# A nanobody against the helix-and-loop surface of Q9FT69

The surface that this nanobody covered on its target, the protein with UniProt accession Q9FT69, comprised one face of a helix, a short strand, the loop that follows it and the edge of a second helical segment. It mixed aliphatic and aromatic side chains with polar groups.

Target sequence: LSTWVAHKDCLVLAATGSGKSLCFQIPALLTGKVVVVISPLISLMHDQCLKLSRHKVSACFLGSGQLDNCIEEKAMQGMYQIIYVCPETVVRLIKPLQKLAKTHGIALFAIDEAHCVSKWGHDFRPHYRKLSVLRENFCASNLEFLEYDVPIMALTATATVNVQEDILESLHLSKET

Starting nanobody: QLQLVETGGGLVKPGGSLRLSCVVSGFTFSSYNMAWVRQAPGKELEWVSNRNPSGGGIEYKDSVKGRFTISTDNAKNTLYLQMSSLKPEDTAVYYCARYSKDFTRTMFDYWGQGTQVTVSS

Structure prediction before any mutation:
């Protein structure tokens, strides 16, 4: 948690069910800024949104299973504290997300199941390789209204050293984790 | 009066089949997306499948894909879940739920009472 307060990227290695999602949920609650969570499976996004809804945290998911274009518009207007998106959807939404960062702030991007970026991992997903665009499009050097780069938090339950290095390299994360 | 009423649960042996029904009233069925959500004893709620108003956008949790089929009969305002090749881990209370339009307060704004499905030898 202290890493995102210092505006730095981090890699979180935590078992499924150990409260890993709190790592990105707490920043949204503490800052009042939006947290964008990239997730590889529609079922994971549904279950997380359902859990948050029962705890009265405003959250939505965008992408496959998107039920109403109104939800996407409301999300980009800052109406949800936590936005779950699939990898291909977040790439499509870069420009709207830049506007959201300007108007309401984005506290961080959380890349859940980050091992999916690695061919050395057990669950490689090619669309995860495209997520380096988050660093490129949300850094202070490219967006004048940003004081600091938007932090990227990568989360996975298990990762070998090779997978960890591939995560850091492929997502262009700082090595200060 | 808005109602979602599930039926069709019961006790079945592994490998068996059941068909759950959810009869809706009090809203325009075709205007709302619907889901099946289940809860096993002592576990959190778990999304199973959903369907868009026009009949598209059908999705399944990976563990039930190929075994469960979601469908509708718009003339009867009924949502179905055909379950086959049932396993003990499918044991749960199954709920029919309606997605809210905007998610700002809740993901599902109306729930049925649930119907128990028990898969046991």
């Amino acid at each position: 948690l202290s890493t995102w307060v210092a505006h730095k990227d981090c890699l979180v290695l935590a078992a499924t069910g150990s409260g890993k999602s709190l790592c990105f949920q707490i920043p949204a609650l503490l800052t009042g800024k939006v947290v964008v969570v990239i997730s590889p499976l529609i079922s994971l996004m549904h279950d997380q949104c359902l859990k948050l809804s029962r705890h009265k945290v405003s959250a939505c998911f965008l992408g496959s299973g998107q039920l109403d274009n109104c939800i996407e518009e409301k999300a980009m207007q800052g109406m949800y504290q936590i936005i779950y998106v699939c990898p291909e959807t977040v790439v499509r939404l870069i420009k709207p997300l830049q506007k959201l960062a300007k108007t309401h702030g984005i506290a961080l991007f959380a890349i859940d199941e980050a091992h999916c970026v690695s061919k050395w991992g057990h669950d490689f997903r090619p669309h995860y390789r495209k997520l380096s665009v988050l660093r490129e499009n949300f850094c202070a050097s490219n967006l004048e209204f940003l004081e600091y780069d938007v932090p990227i938090m990568a989360l996975t339950a298990t990762a070998t050293v090779n997978v960890q290095e591939d995560i850091l390299e492929s997502l262009h994360l700082s090595k200060e984790t | 009066q808005l109602q979602l009423v599930e039926t069709g649960g019961g006790l079945v042996k592994p490998g068996g089949s059941l068909r759950l029904s959810c009869v809706v009233s009090g809203f325009t069925f075709s205007s709302y997306n619907m889901a099946w959500v289940r809860q096993a004893p002592g576990k959190e709620l778990e999304w199973v499948s959903n369907r868009n108003p026009s009949g598209g956008g059908i999705e399944y949790k990976d563990s039930v894909k190929g075994r469960f089929t979601i469908s509708t009969d718009n003339a009867k305002n009924t949502l179905y879940l055909q379950m086959s090749s049932l396993k003990p881990e499918d044991t749960a209370v199954y709920y029919c739920a309606r997605y809210s339009k905007d998610f700002t307060r809740t993901m599902f704004d109306y729930w049925g009472q649930g119907t128990q499905v028990t898969v046991s030898s």

All structures and outcomes described here came from computed predictions of the interface, and none was measured. Residues are numbered sequentially along each chain, without an antibody numbering scheme. Each variant was made from, and compared with, the best design up to that point, called the template.

## 1. F103V

Valine replaced Phe103 in the binder's CDR3. The old residue's partners were unknown, because the starting design could not be placed reliably on the target. The modelled interface deteriorated. The variant's placement was also uncertain, so no contact explained the loss, although a smaller nonpolar surface may have contributed.

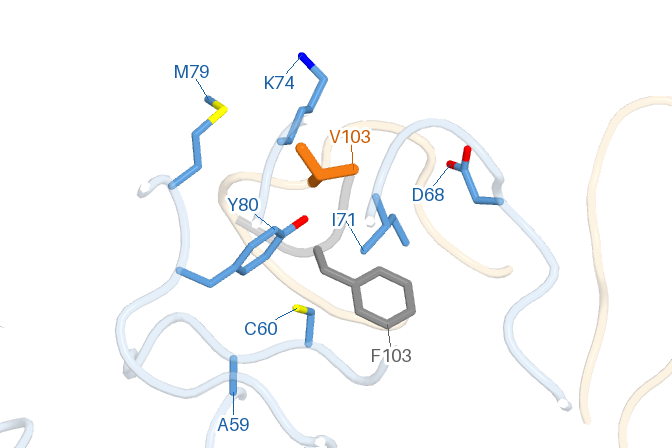
F103V, with the old side chain in gray, the new one in orange and target residues, including Cys60, Ile71 and Tyr80, in blue. The close-ups each come from a single predicted structure, whose polar contacts are dashed; only those that persist from model to model count as bonds in the text.

## 2. M107K

Met107, another CDR3 residue with no assignable partners, became lysine. The result was a predicted loss, again without a dependable binding geometry. A charge may have been unwelcome in place of a nonpolar chain.

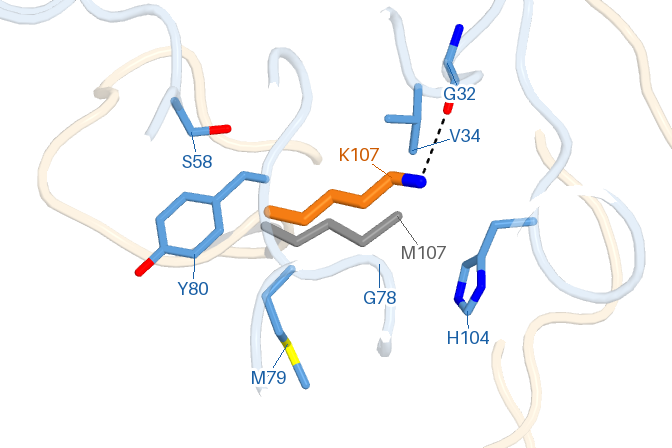
M107K, with the old binder laid onto the new pose, near target Ser58, Met79 and Tyr80.

## 3. F103Y

Tyrosine added a hydroxyl to the binder's Phe103, whose contacts remained undefined. The mutation was predicted to be harmless but brought no gain, and the starting design stayed the template. Although the pose was unresolved, the contrast with valine suggested that an aromatic ring was worth keeping.

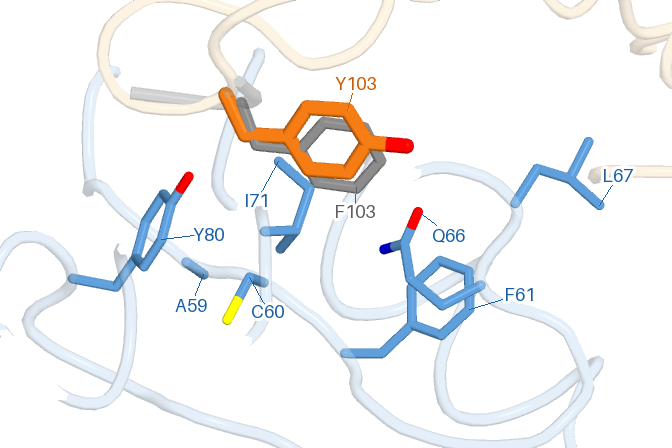
F103Y beside target Cys60, Phe61, Ile71 and Tyr80.

## 4. F103W

The same phenylalanine was exchanged for tryptophan. The modelled interaction got stronger, and this variant became the template. The binder now adopted a credible pose, with Trp103 lying against target Cys60, Phe61, Ile71 and Tyr80. The broad indole ring probably spanned this hydrophobic patch more fully than a single ring could.

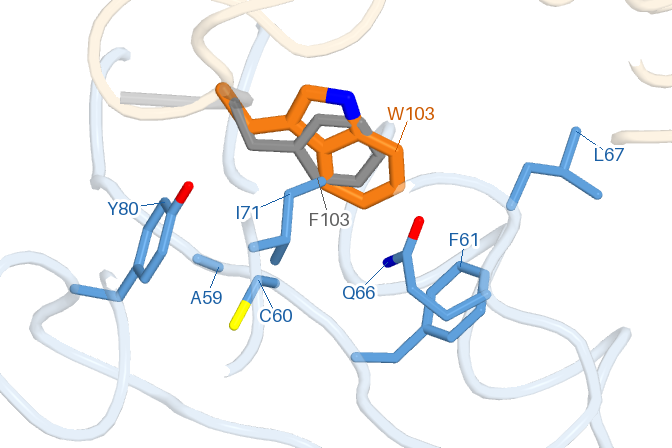
F103W beside target Cys60, Phe61, Ile71 and Tyr80.

## 5. M107I

Isoleucine replaced the binder's Met107, which in the new template rested on target His46, Cys49 and Leu50 and hydrogen-bonded through its backbone to Ser53. The change was predicted to be damaging, and methionine was kept. The variant had no reliable pose. Hydrophobicity alone seemed insufficient, perhaps because a branched side chain could not follow the helix surface as flexible methionine did.

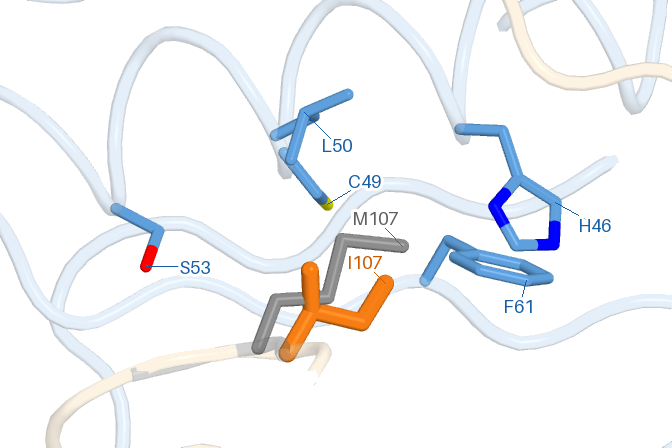
M107I with target His46, Cys49, Leu50, Ser53 and Phe61.

## 6. R51I

Arg51 in CDR2, which only grazed target Leu67, was changed to isoleucine. A large predicted gain followed, and the mutation was carried forward.

Ile51 had equally little contact with Leu67. Elsewhere, however, binder Asn50 gained a hydrogen bond to the backbone of target Gly65, and binder Phe108 met target His46. The benefit was therefore probably indirect. Isoleucine is common at this position in antibody domains, where it usually faces the core, and it may have helped to set the shape of CDR2.

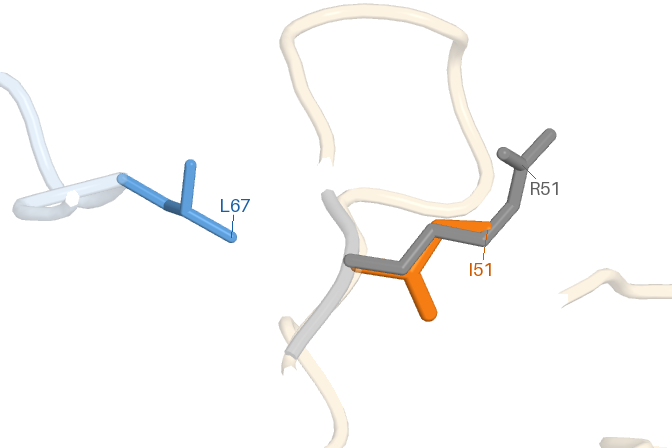
R51I near target Leu67.

## 7. N50H/G57K

Two CDR2 residues changed together. Asn50 had bonded to the backbone of target Gly65 and leaned on Leu67, while Gly57 had scarcely reached Leu67. The modelled interface was essentially unchanged in quality, so the template stood.

His50 preserved the asparagine's contacts, and Lys57 hydrogen-bonded to the backbone of target Gln66. Binder Asn52 and Glu59 gained contact with target Leu67 and Ile42, respectively. Against this, binder Asn33 and Thr106 lost their hydrogen bonds, and Met107 left target Phe61. These shifts plausibly cancelled out.

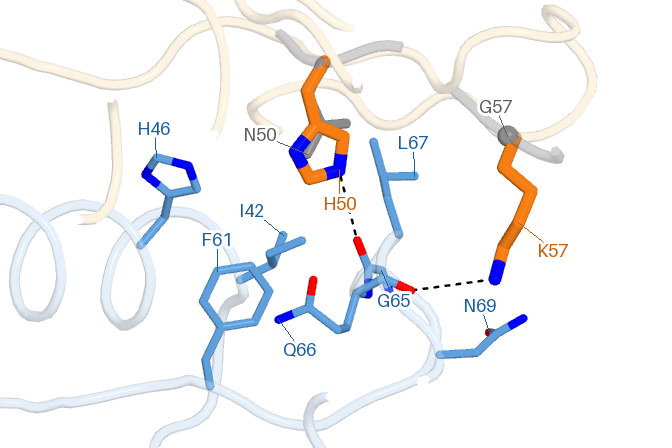
N50H/G57K with target Ile42, Gly65, Gln66 and Leu67.

## 8. N33L/N50W

Leucine replaced Asn33 in CDR1, and tryptophan replaced Asn50 in CDR2. Both asparagines had touched target Leu67, and they had hydrogen-bonded to the target backbone at Leu67 and Gly65, respectively. The modelled interaction became far weaker, and neither mutation was retained. No trustworthy pose remained. Lost hydrogen bonds or crowding against the target loop could have been responsible, but the two mutations could not be judged separately.

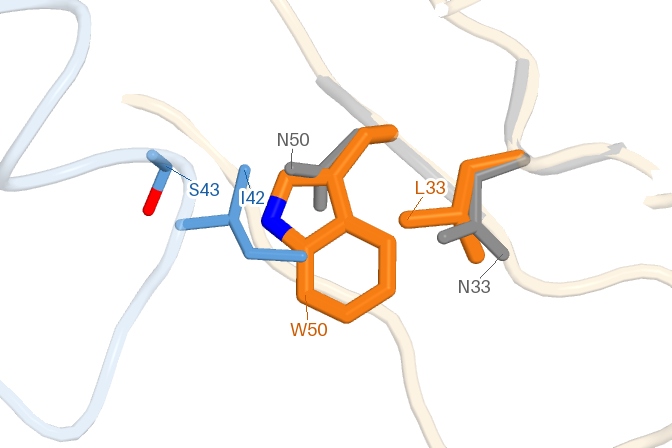
N33L/N50W, with the old binder laid onto the new pose, near target Ile42 and Ser43.

## 9. G57F/M107S

This variant put phenylalanine at binder Gly57, on the fringe of target Leu67, and serine at Met107, which lay against target His46, Cys49, Leu50 and Phe61. The pair was predicted to be severely harmful and was dropped. The binder could no longer be placed with confidence. Removing methionine was a likely cause, given the earlier losses at that position, although Phe57 may also have interfered.

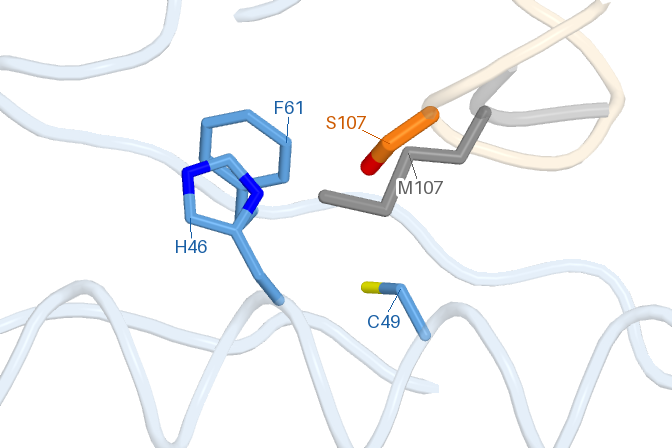
M107S, with the old binder laid onto the new pose, near target His46, Cys49 and Phe61.

## 10. G57R/E59Y

In CDR2, Gly57 became arginine and Glu59 became tyrosine. The glycine had brushed target Leu67, and the glutamate had rested on Gly65. The modelled interface improved, and both mutations entered the template.

Arg57 hydrogen-bonded to the backbone of target Gln66 and lay along Leu67, while Tyr59 covered Ser64, Gly65 and Leu67. Wider coverage of this loop apparently outweighed the loss of the hydrogen bond from binder Asn33. Neither mutation could be credited alone.

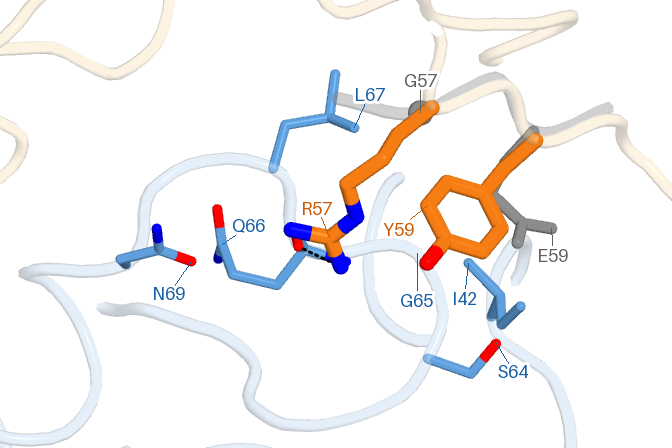
G57R/E59Y with target Ser64, Gly65, Gln66 and Leu67.

## 11. Y59T

Threonine replaced the binder's Tyr59, removing the ring that covered target Ser64, Gly65 and Leu67. The mutation was predicted to be tolerated, with no advantage, and the template kept tyrosine. Thr59 touched target Ile42 and Gly65, and binder Trp103 extended its reach to Gln66. An aromatic residue thus seemed dispensable at position 59.

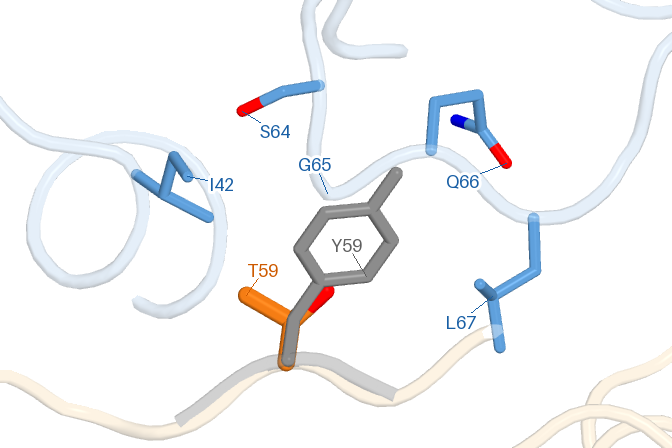
Y59T with target Ile42, Ser64, Gly65 and Leu67.

## 12. W103M

The binder's Trp103, seated against target Cys60, Phe61, Ile71 and Tyr80, was mutated to methionine. This produced a predicted loss, so tryptophan stayed. Met103 reached only Ile71, and neighbouring Thr104 parted from target Met79. A new salt bridge between binder Glu44 and target Lys51 did not make up the difference. As with valine, the side chain was probably too small for the patch.

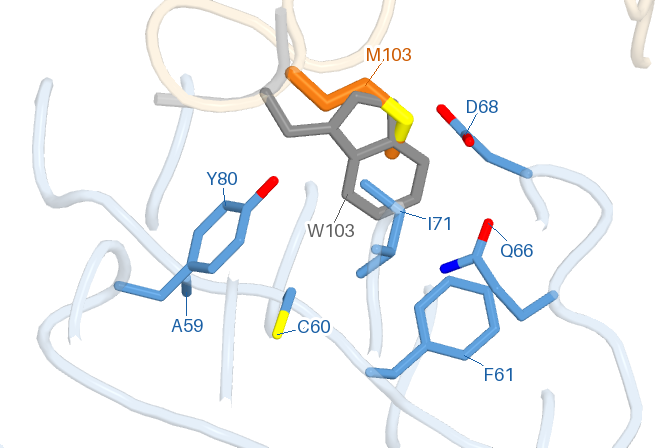
W103M beside target Cys60, Phe61, Ile71 and Tyr80.

## 13. N50Y/R57G

Binder Asn50 became tyrosine, and Arg57 returned to glycine. Both had contacted target Leu67, with hydrogen bonds to the backbone of Gly65 and Gln66, respectively. The modelled interface deteriorated sharply, and the template was left as it was.

Tyr50 kept the Gly65 bond and added contact with target His46, whereas Gly57 lost the Gln66 bond. Binder Lys61 and Asp102 formed salt bridges with target Asp47 and Lys74, but framework residues Trp47 and Lys61 withdrew from target Ile42 and Ser43. The missing arginine and a shift imposed by the bulky tyrosine may both have contributed.

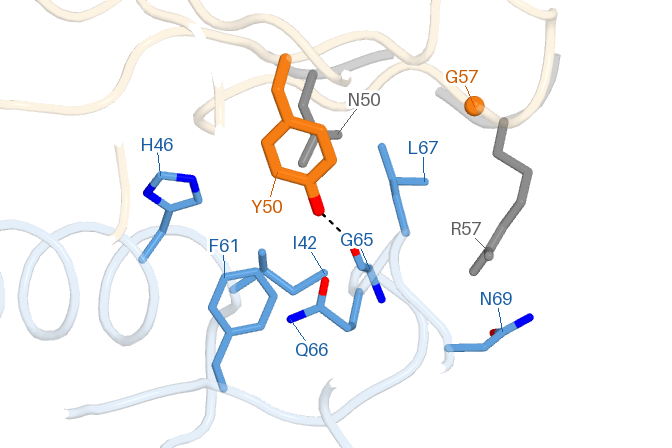
N50Y/R57G with target His46, Gly65, Gln66 and Leu67.

## 14. T106Y

Thr106 in CDR3, which hydrogen-bonded to target Ser53, was replaced with tyrosine. The modelled interaction was about as strong as before, and the mutation was not adopted. Tyr106 only skimmed target Ser53 and Lys56. The backbone of binder Lys101 gained a hydrogen bond to target Lys74, and Trp103 reached Gln66, while binder Lys61 left target Ser43. The threonine's bond was apparently either minor or replaceable.

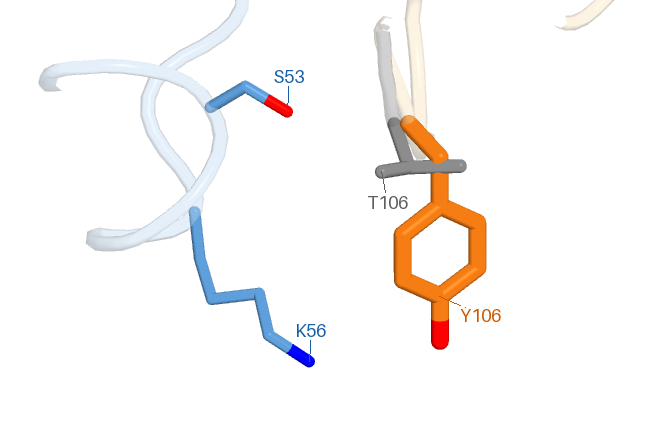
T106Y near target Ser53 and Lys56.

## The resulting design

The best design overall was variant 10, which carried R51I/G57R/E59Y/F103W. It showed a large predicted gain over the start and had a confidently modelled interface.

Final sequence: QLQLVETGGGLVKPGGSLRLSCVVSGFTFSSYNMAWVRQAPGKELEWVSNINPSGGRIYYKDSVKGRFTISTDNAKNTLYLQMSSLKPEDTAVYYCARYSKDWTRTMFDYWGQGTQVTVSS

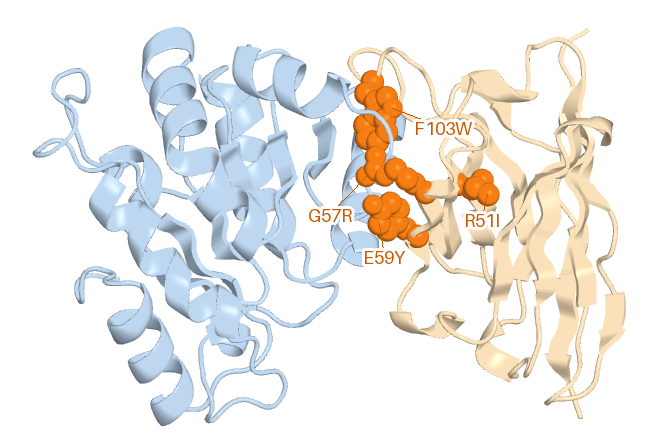
The whole final complex, with the target in pale blue, the binder in pale orange and the side chains that differ from the start as orange spheres.

## What this target wants from a binder

The predictions favored two hydrophobic anchors in CDR3. Tryptophan at position 103 best suited the target patch of Cys60, Phe61, Ile71 and Tyr80, and methionine at 107 best suited the helix face at His46, Cys49 and Leu50. Binder Tyr99 and Phe108, with framework residues Leu45, Trp47 and Trp111, also engaged that helix, although none of them was varied.

Along the target loop from Ser64 to Leu67, the predictions favored side chains able to hydrogen-bond to the backbone: a compact asparagine at binder position 50 and a long arginine at 57. Isoleucine at 51 was strongly preferred to arginine despite its marginal contact. Positions 59 and 106 each accepted threonine or tyrosine.

The predictions argued against smaller nonaromatic residues at 103, against charged or branched replacements at 107 and, on the weaker evidence of double mutants, against serine at 107 and large aromatics at 50. Extra salt bridges did not rescue the variants that gave up these favored side chains.